# Fitting a nanobody to the helical face of a NifU domain

The surface covered in this study was a helical face of a NifU C-terminal domain-containing protein from Nitrospirota, annotated as part of the NIF system for iron-sulfur cluster assembly. It combined hydrophobic side chains with polar and charged ones.

Target sequence: MDKAPEMITEILNSIQPLLKAHKGFAEMGEVTGNKAVIYCGGQCIDCMDKCIEDAIKEKLPDIEIIFR

Starting nanobody: QVQLVESGGGVVQTGDSLMLSCTVSGHISENSLEGWFRQTPRKQREFVAAINRQIDVRIYGNSVKGRFTVSRDNAKNMVYLRMNSLKPEDTAVYFCAVKELGSTSSPSEEVFEYWGQGTQVTVSS

Computed backbone of the complex, before any changes:
């Protein structure tokens, strides 16, 4: 029942409106073990990457997020 | 049609706490992002906090993290913003807002679809 890729996808979809309001984007990349790659870009990326990481770690506290 | 009504605003002093409420009426999908924005006359609207109740995820803006808490009462269909350690820079009109997720197959270019009229919070020094 390990659902890390599905959970991350749901979380990213939940916050896409906030990312778009800041003219940014985020997409899930590879998820392997306890590591997940998130592609981020656009304006205000520095202020939203922590929001993304915090939201994911609320549900998956041991995951390592790698922003690319 | 969906209506959002904010309440609980007022004038408080630096360091005080205040709780805002938003009554959500009408039909809204359980897969929705419900939350709060704030606006001052001199700045663009700023994201404050939001919750998706279906997956139980809470998101906070950097300027309020650690001080504000968003929550939801599902029985009353209300969204709350508890604001602690208020500062003069928290002075703004606070808007409740809702975005329905999954109403399309791809992310919407539109920000939030539903907005309340706003409630004023003024924090005196």
């Amino acid at each position: 029942m390990d659902k890390a890729p599905e959970m991350i996808t749901e979380i990213l979809n939940s916050i896409q409106p906030l990312l778009k309001a800041h003219k940014g984007f985020a997409e899930m990349g590879e998820v392997t073990g306890n590591k997940a790659v998130i592609y981020c870009g656009g304006q205000c990326i520095d202020c939203m990457d922590k929001c993304i990481e915090d939201a994911i770690k609320e549900k998956l506290p041991d995951i390592e997020i790698i922003f690319r | 049609q969906v209506q959002l009504v904010e309440s609980g605003g007022g004038v408080v002093q630096t360091g005080d706490s205040l709780m805002l409420s938003c009554t959500v009426s009408g039909h809204i999908s359980e897969n929705s992002l419900e939350g709060w924005f704030r606006q001052t006359p001199r700045k663009q609207r700023e994201f404050v906090a939001a919750i998706n109740r279906q997956i139980d995820v809470r998101i906070y803006g950097n300027s309020v993290k650690g001080r504000f808490t968003v929550s939801r009462d599902n029985a009353k269909n209300m969204v709350y913003l508890r604001m602690n350690s208020l500062k003069p820079e928290d002075t703004a009109v606070y808007f409740c807002a809702v975005k329905e997720l999954g109403s399309t197959s791809s992310p919407s270019e539109e920000v939030f679809e539903y907005w309340g009229q706003g409630t004023q919070v003024t924090v005196s020094s």

Residues are numbered sequentially along each chain, not by an antibody scheme. The covered surface comprised target residues between E10 and H22 and between C47 and K59. All structures and changes in binding came from computational prediction, and none was measured at the bench. Each step applied two substitutions to the best design so far, beginning with a nanobody that could not be placed reliably on the target.

## Step 1: I55V and V111L

I55V shortened a side chain in the binder's CDR2 loop, and V111L lengthened one in CDR3. Neither original residue had known contacts. The predicted effect was negative, and the starting design was kept. The variant's placement was also uncertain, so contacts could not explain the difference.

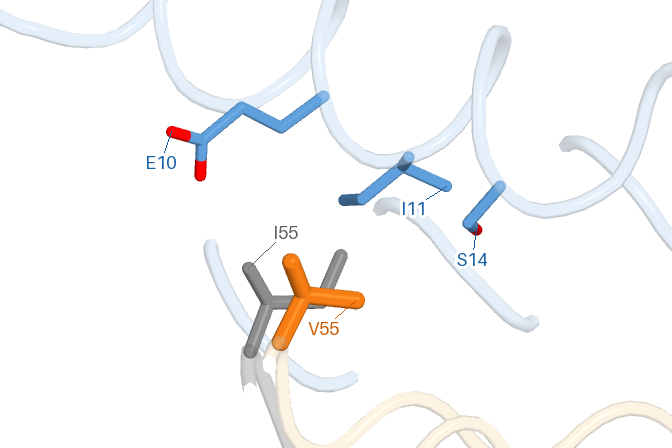
Binder substitution I55V near target E10, I11 and S14, with the old side chain gray, the new one orange and target residues blue. Dashes in these pictures mark polar contacts in a single prediction; the text goes by what most predictions agree on, which may be fewer bonds.

## Step 2: I55V and K99L

I55V was now paired with K99L in CDR3, where the lysine likewise had no assignable partner. This variant came out ahead in the prediction and became the best design so far.

A defined binding mode emerged. Binder L99 rested on target P17 and L18, while V55 met target E10 and S14 and made a backbone hydrogen bond to K59. Since I55V had also appeared in step 1, K99L was the likelier contributor, plausibly because leucine can cover a hydrophobic patch without burying a charge.

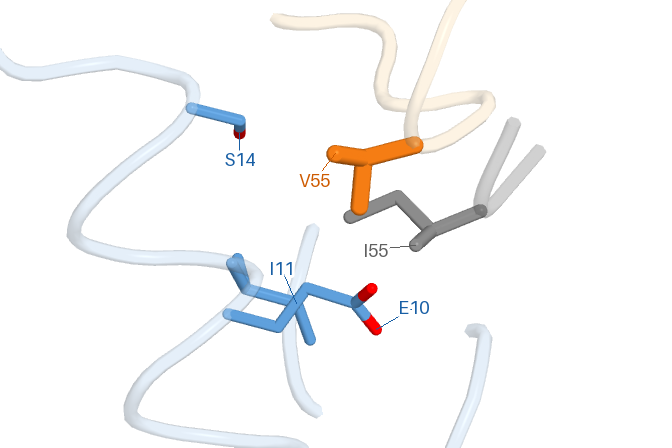
I55V beside target E10, I11 and S14.

## Step 3: L33H and L101V

Binder L33, in CDR1, lay against target I15, P17 and L18, and L101, in CDR3, against Q16 and P17. With L33H and L101V, the design fell far behind in the prediction and could no longer be placed reliably. Histidine's polar ring may have suited the hydrophobic patch poorly, or valine may have been too short.

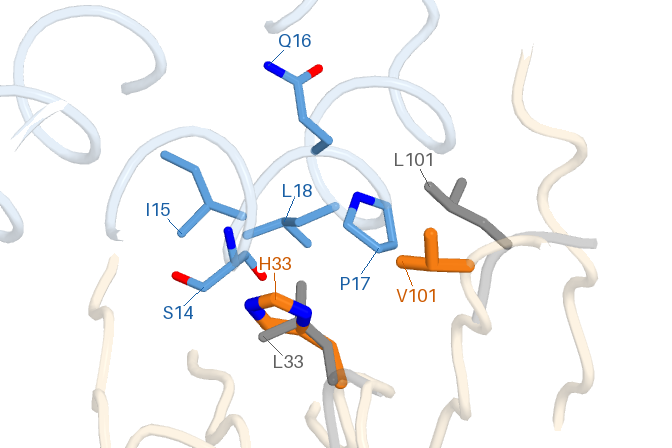
L33H and L101V with target S14 through L18.

## Step 4: L101T and V111A

L101T replaced the leucine over target Q16 and P17, while V111A trimmed a valine touching target K20 and A21. The predicted effect was strongly negative, and no dependable binding mode remained. Both substitutions removed nonpolar bulk, probably leaving too little to cover this part of the helix.

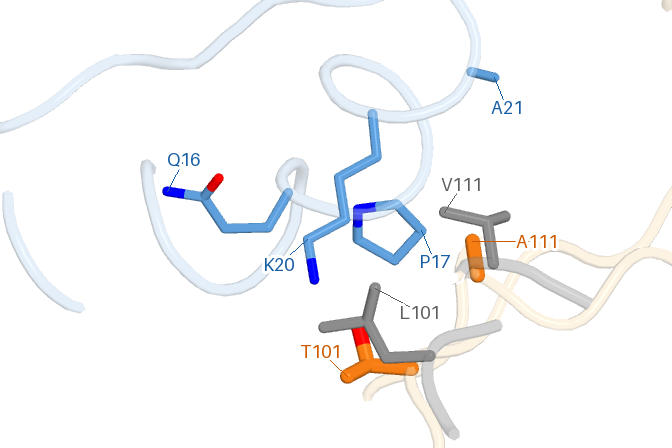
L101T and V111A with target Q16, P17, K20 and A21.

## Step 5: L33V and E109K

L33V shortened the leucine on target I15, P17 and L18. E109K reversed a CDR3 charge that only grazed target K20. The prediction was essentially unchanged, and the step 2 design stayed.

Binder V33 reached only P17, K109 still grazed K20, and V55 lost target S14. A smaller aliphatic residue thus seemed tolerable at position 33, at least in this pairing.

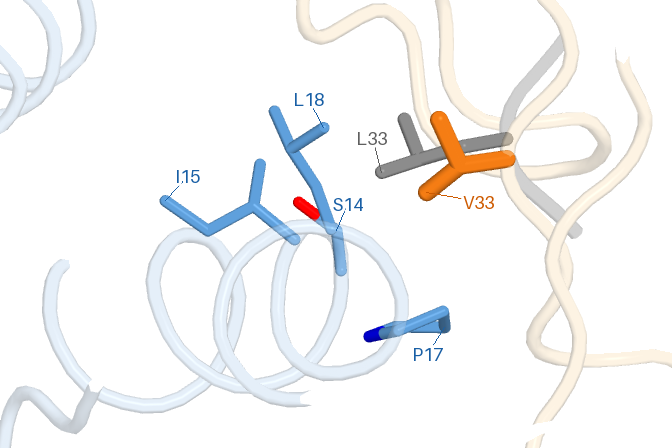
L33V with target S14, I15, P17 and L18.

## Step 6: N31D and V111L

N31D altered a CDR1 residue that brushed target S14, and V111L extended the valine on target K20 and A21. The predicted effect was positive, and both were carried forward.

Binder D31 had no lasting contact, but L111 added target P17 to its partners. Binder D56 gained a salt bridge with target K59 and E109 a backbone hydrogen bond to K20, while V55 lost S14. Leucine's longer reach was a plausible cause. V111L had been part of the setback in step 1, so any benefit may have required an already settled interface.

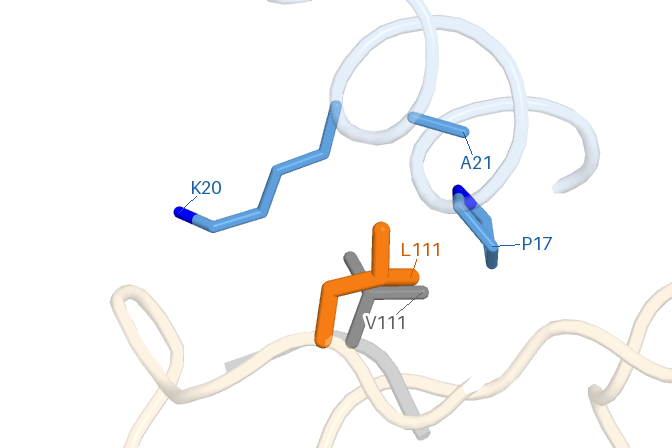
V111L with target P17, K20 and A21.

## Step 7: L33F and V57I

Two contacting side chains grew: L33F over target I15, P17 and L18, and V57I in CDR2 over target I11 and S14. The pair came out far behind in the prediction, with no trustworthy placement. Both were hydrophobic, which suggested crowding at one site or both.

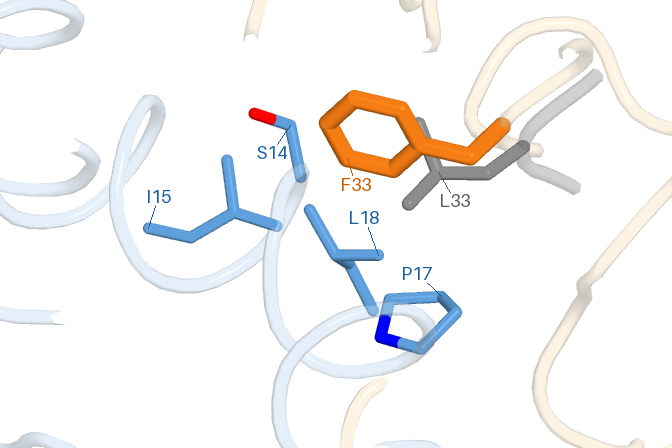
L33F with target S14, I15, P17 and L18.

## Step 8: S29L and R58T

S29L changed a CDR1 residue with no steady partner, and R58T removed a CDR2 arginine that formed a salt bridge with target E58. The variant moved ahead in the prediction, becoming the best design so far.

Binder L29 made no steady contact, T58 only skimmed target A55, and binder K65 lost its salt bridge with target D54. These contacts did not explain the gain, but both ion pairs appeared dispensable, as exposed ones often are.

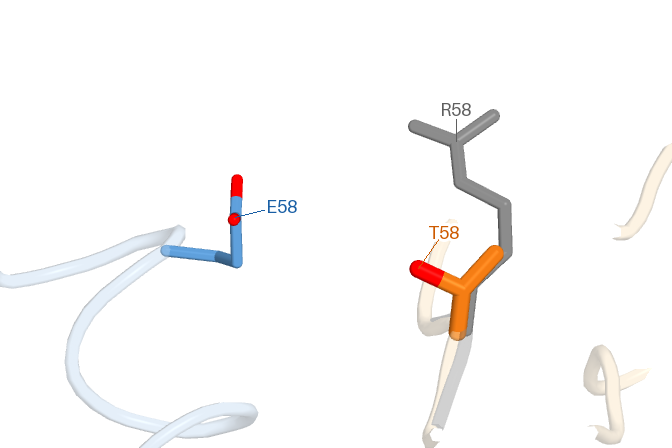
R58T beside target E58.

## Step 9: E100S and S108G

In CDR3, E100S replaced a glutamate at the fringe of target P17, and S108G a serine with no regular contact. The predicted effect was neutral, and neither was kept. Binder S100 still brushed P17 and G108 remained unengaged, suggesting that these side chains contributed little.

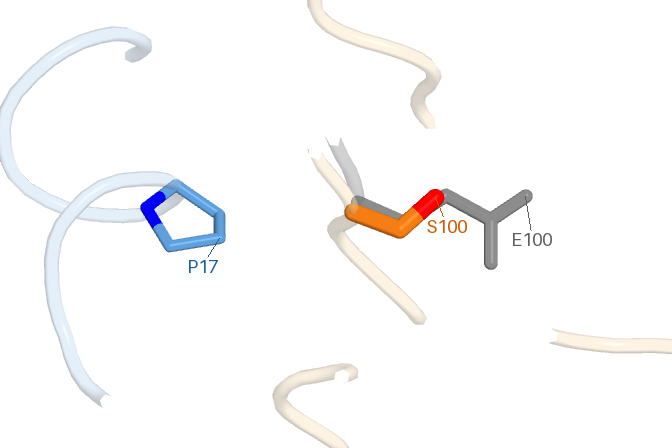
E100S beside target P17.

## Step 10: D56L and L101Y

D56L changed the binder aspartate that held target K59 through a salt bridge and a backbone hydrogen bond. L101Y replaced the leucine now spanning target Q16, P17 and K20. In the prediction, the variant dropped far behind and lost its defined position. Leucine could not form the salt bridge, and tyrosine may have been too bulky, but the two effects could not be separated.

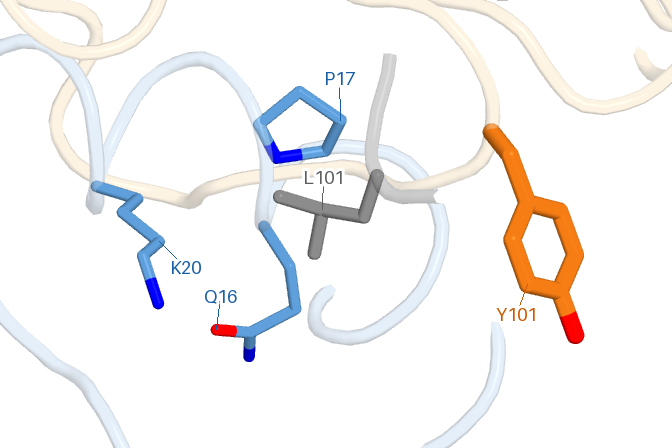
L101Y laid onto the earlier design's pose, with target Q16, P17 and K20.

## Step 11: L33G and E100G

L33G removed the side chain covering target I15, P17 and L18, and E100G removed one that skimmed P17. The predicted effect was sharply negative, leaving the placement uncertain. Position 100 had accepted serine, so the loss of L33 was the stronger suspect, although two glycines could also have loosened the loops.

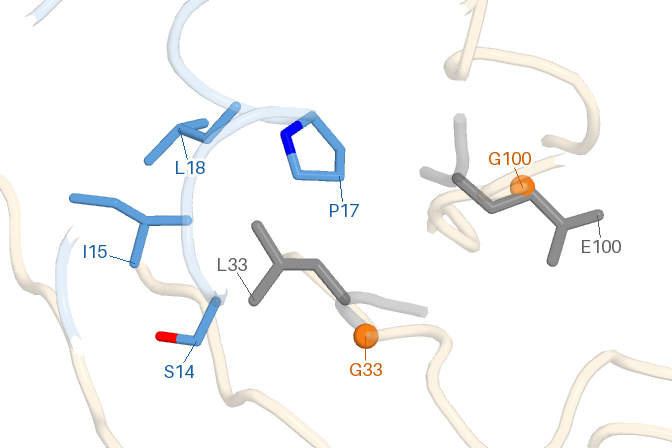
L33G and E100G laid onto the earlier design's pose, with target S14, I15, P17 and L18.

## Step 12: L99A and L101D

L99A cut back the leucine on target P17 and L18, while L101D put a carboxylate in place of the leucine on Q16, P17 and K20. This design finished far behind in the prediction, without a reliable binding mode. Losing two leucines around P17 probably cost more than any attraction between the aspartate and target K20 could repay.

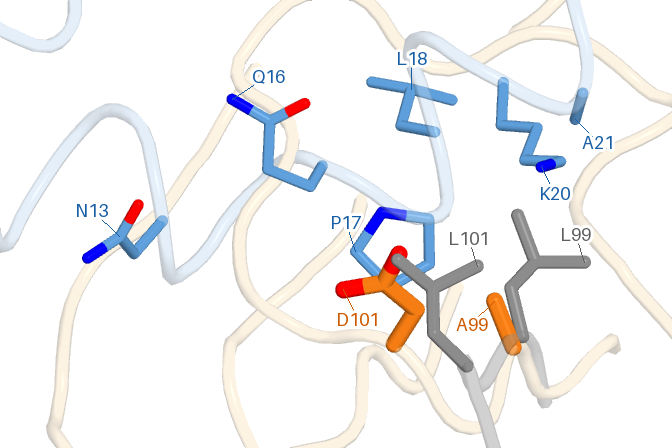
L99A and L101D laid onto the earlier design's pose, with target N13, Q16, P17, L18, K20 and A21.

## Step 13: L111K and E113Q

L111K replaced the leucine against target P17, K20 and A21, and E113Q neutralized a CDR3 residue that lightly touched A21. A large negative effect was predicted, and the binder's position became unclear. The lysine seemed the likelier cause, bringing positive charge to a largely nonpolar contact beside target K20.

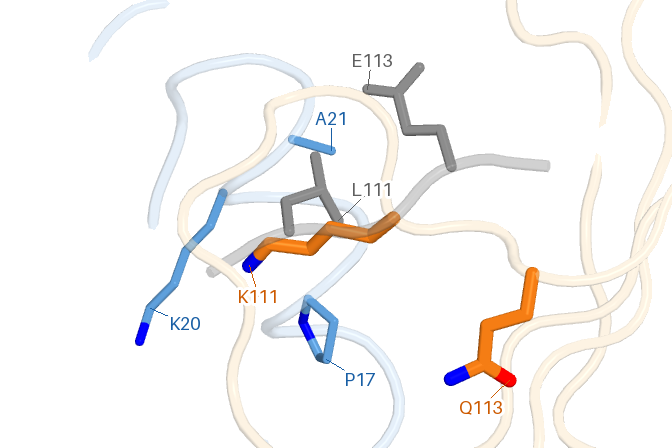
L111K and E113Q with target P17, K20 and A21.

## Step 14: L33I and E113I

L33I changed the branching of the side chain on target I15, P17 and L18, while E113I replaced the glutamate at the edge of A21. The pair came out behind in the prediction.

Binder I33 kept all three partners, I113 still only brushed A21, and K65 regained its salt bridge with target D54. The contacts offered no clear reason for the decline.

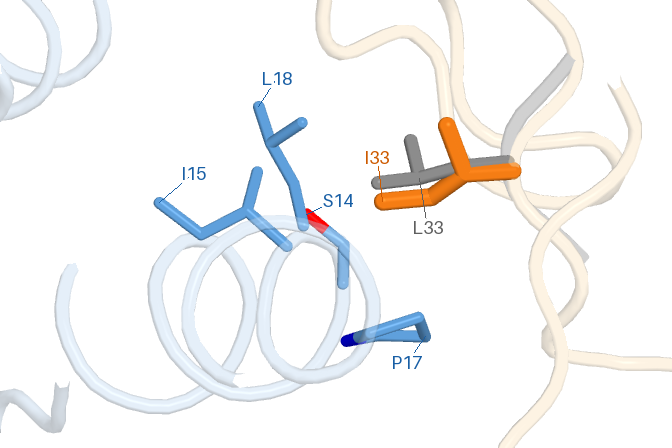
L33I with target S14, I15, P17 and L18.

## Step 15: L101Q and L111Y

L101Q changed the leucine on target Q16, P17 and K20, and L111Y the one on P17, K20 and A21. The predicted effect was markedly negative.

Binder Q101 only skimmed its three partners, and Y111 kept K20 and A21 but lost P17. Binder E109 lost its hydrogen bond to K20, although the K65 salt bridge returned. Looser coverage of target P17 was a likely explanation.

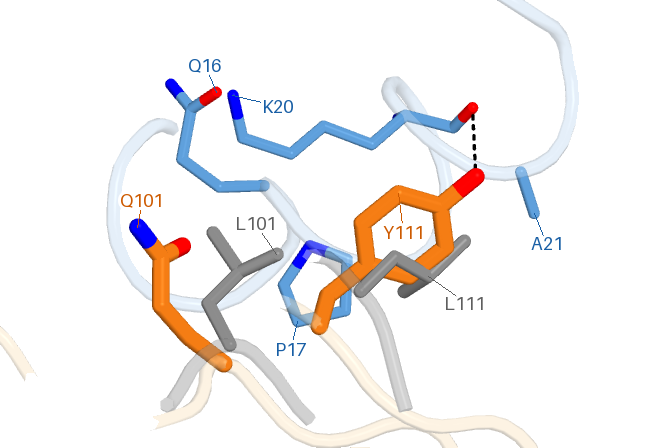
L101Q and L111Y with target Q16, P17, K20 and A21.

## Step 16: E34L and P107G

E34L in CDR1 and P107G in CDR3 changed residues with no steady target contact. The variant came out ahead in the prediction, and both substitutions were kept.

Neither new residue engaged the target, and binder E109 lost its backbone hydrogen bond to K20. The contacts left the gain unexplained, though the loops may have settled differently.

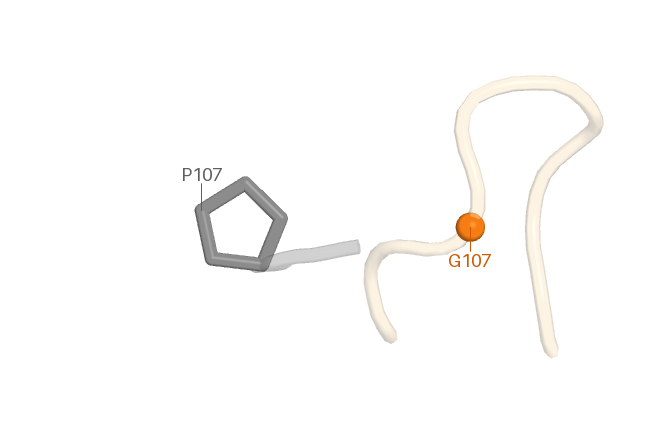
P107G with the old binder laid onto the new pose, and no target residue near enough to draw.

## The final design

The step 16 design was the best overall, far ahead of the start in the prediction and with a confidently modelled interface. It carried S29L, N31D, E34L, I55V, R58T, K99L, P107G and V111L.

Final nanobody: QVQLVESGGGVVQTGDSLMLSCTVSGHILEDSLLGWFRQTPRKQREFVAAINRQVDVTIYGNSVKGRFTVSRDNAKNMVYLRMNSLKPEDTAVYFCAVLELGSTSSGSEELFEYWGQGTQVTVSS

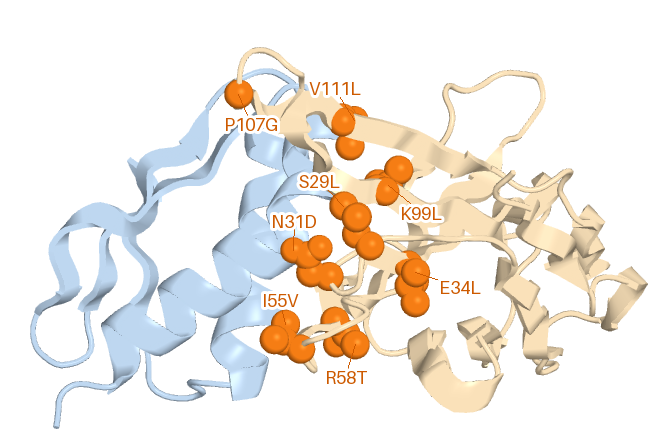
The whole final complex, with the target pale blue, the binder pale orange and side chains that differ from the start as orange spheres.

## What this target wants from a binder

Above all, the predictions favored medium-sized aliphatic side chains around target P17. Binder L33 and L99 covered P17 and L18, L101 spanned Q16, P17 and K20, and L111 spanned P17, K20 and A21. Framework F37 and F47 also lay against L18.

In CDR2, binder V55 met target E10, V57 met I11 and S14, N52 hydrogen-bonded to the S14 backbone, and D56 made a backbone hydrogen bond to K59. Binder I59 bridged target I15, L18, C51 and A55. Framework N62 hydrogen-bonded to the target C47 backbone and touched K50, while K65 rested on D54. Most of these positions were never varied, so their preferences remained open.

The predictions favored keeping all four leucines and avoiding charged, polar, aromatic or very small replacements for them, with the caution that substitutions always came in pairs. Every variant altering position 101 fell far behind, whereas position 33 tolerated valine. Salt bridges to target D54 and E58 appeared optional, and favored designs also included changes away from the interface.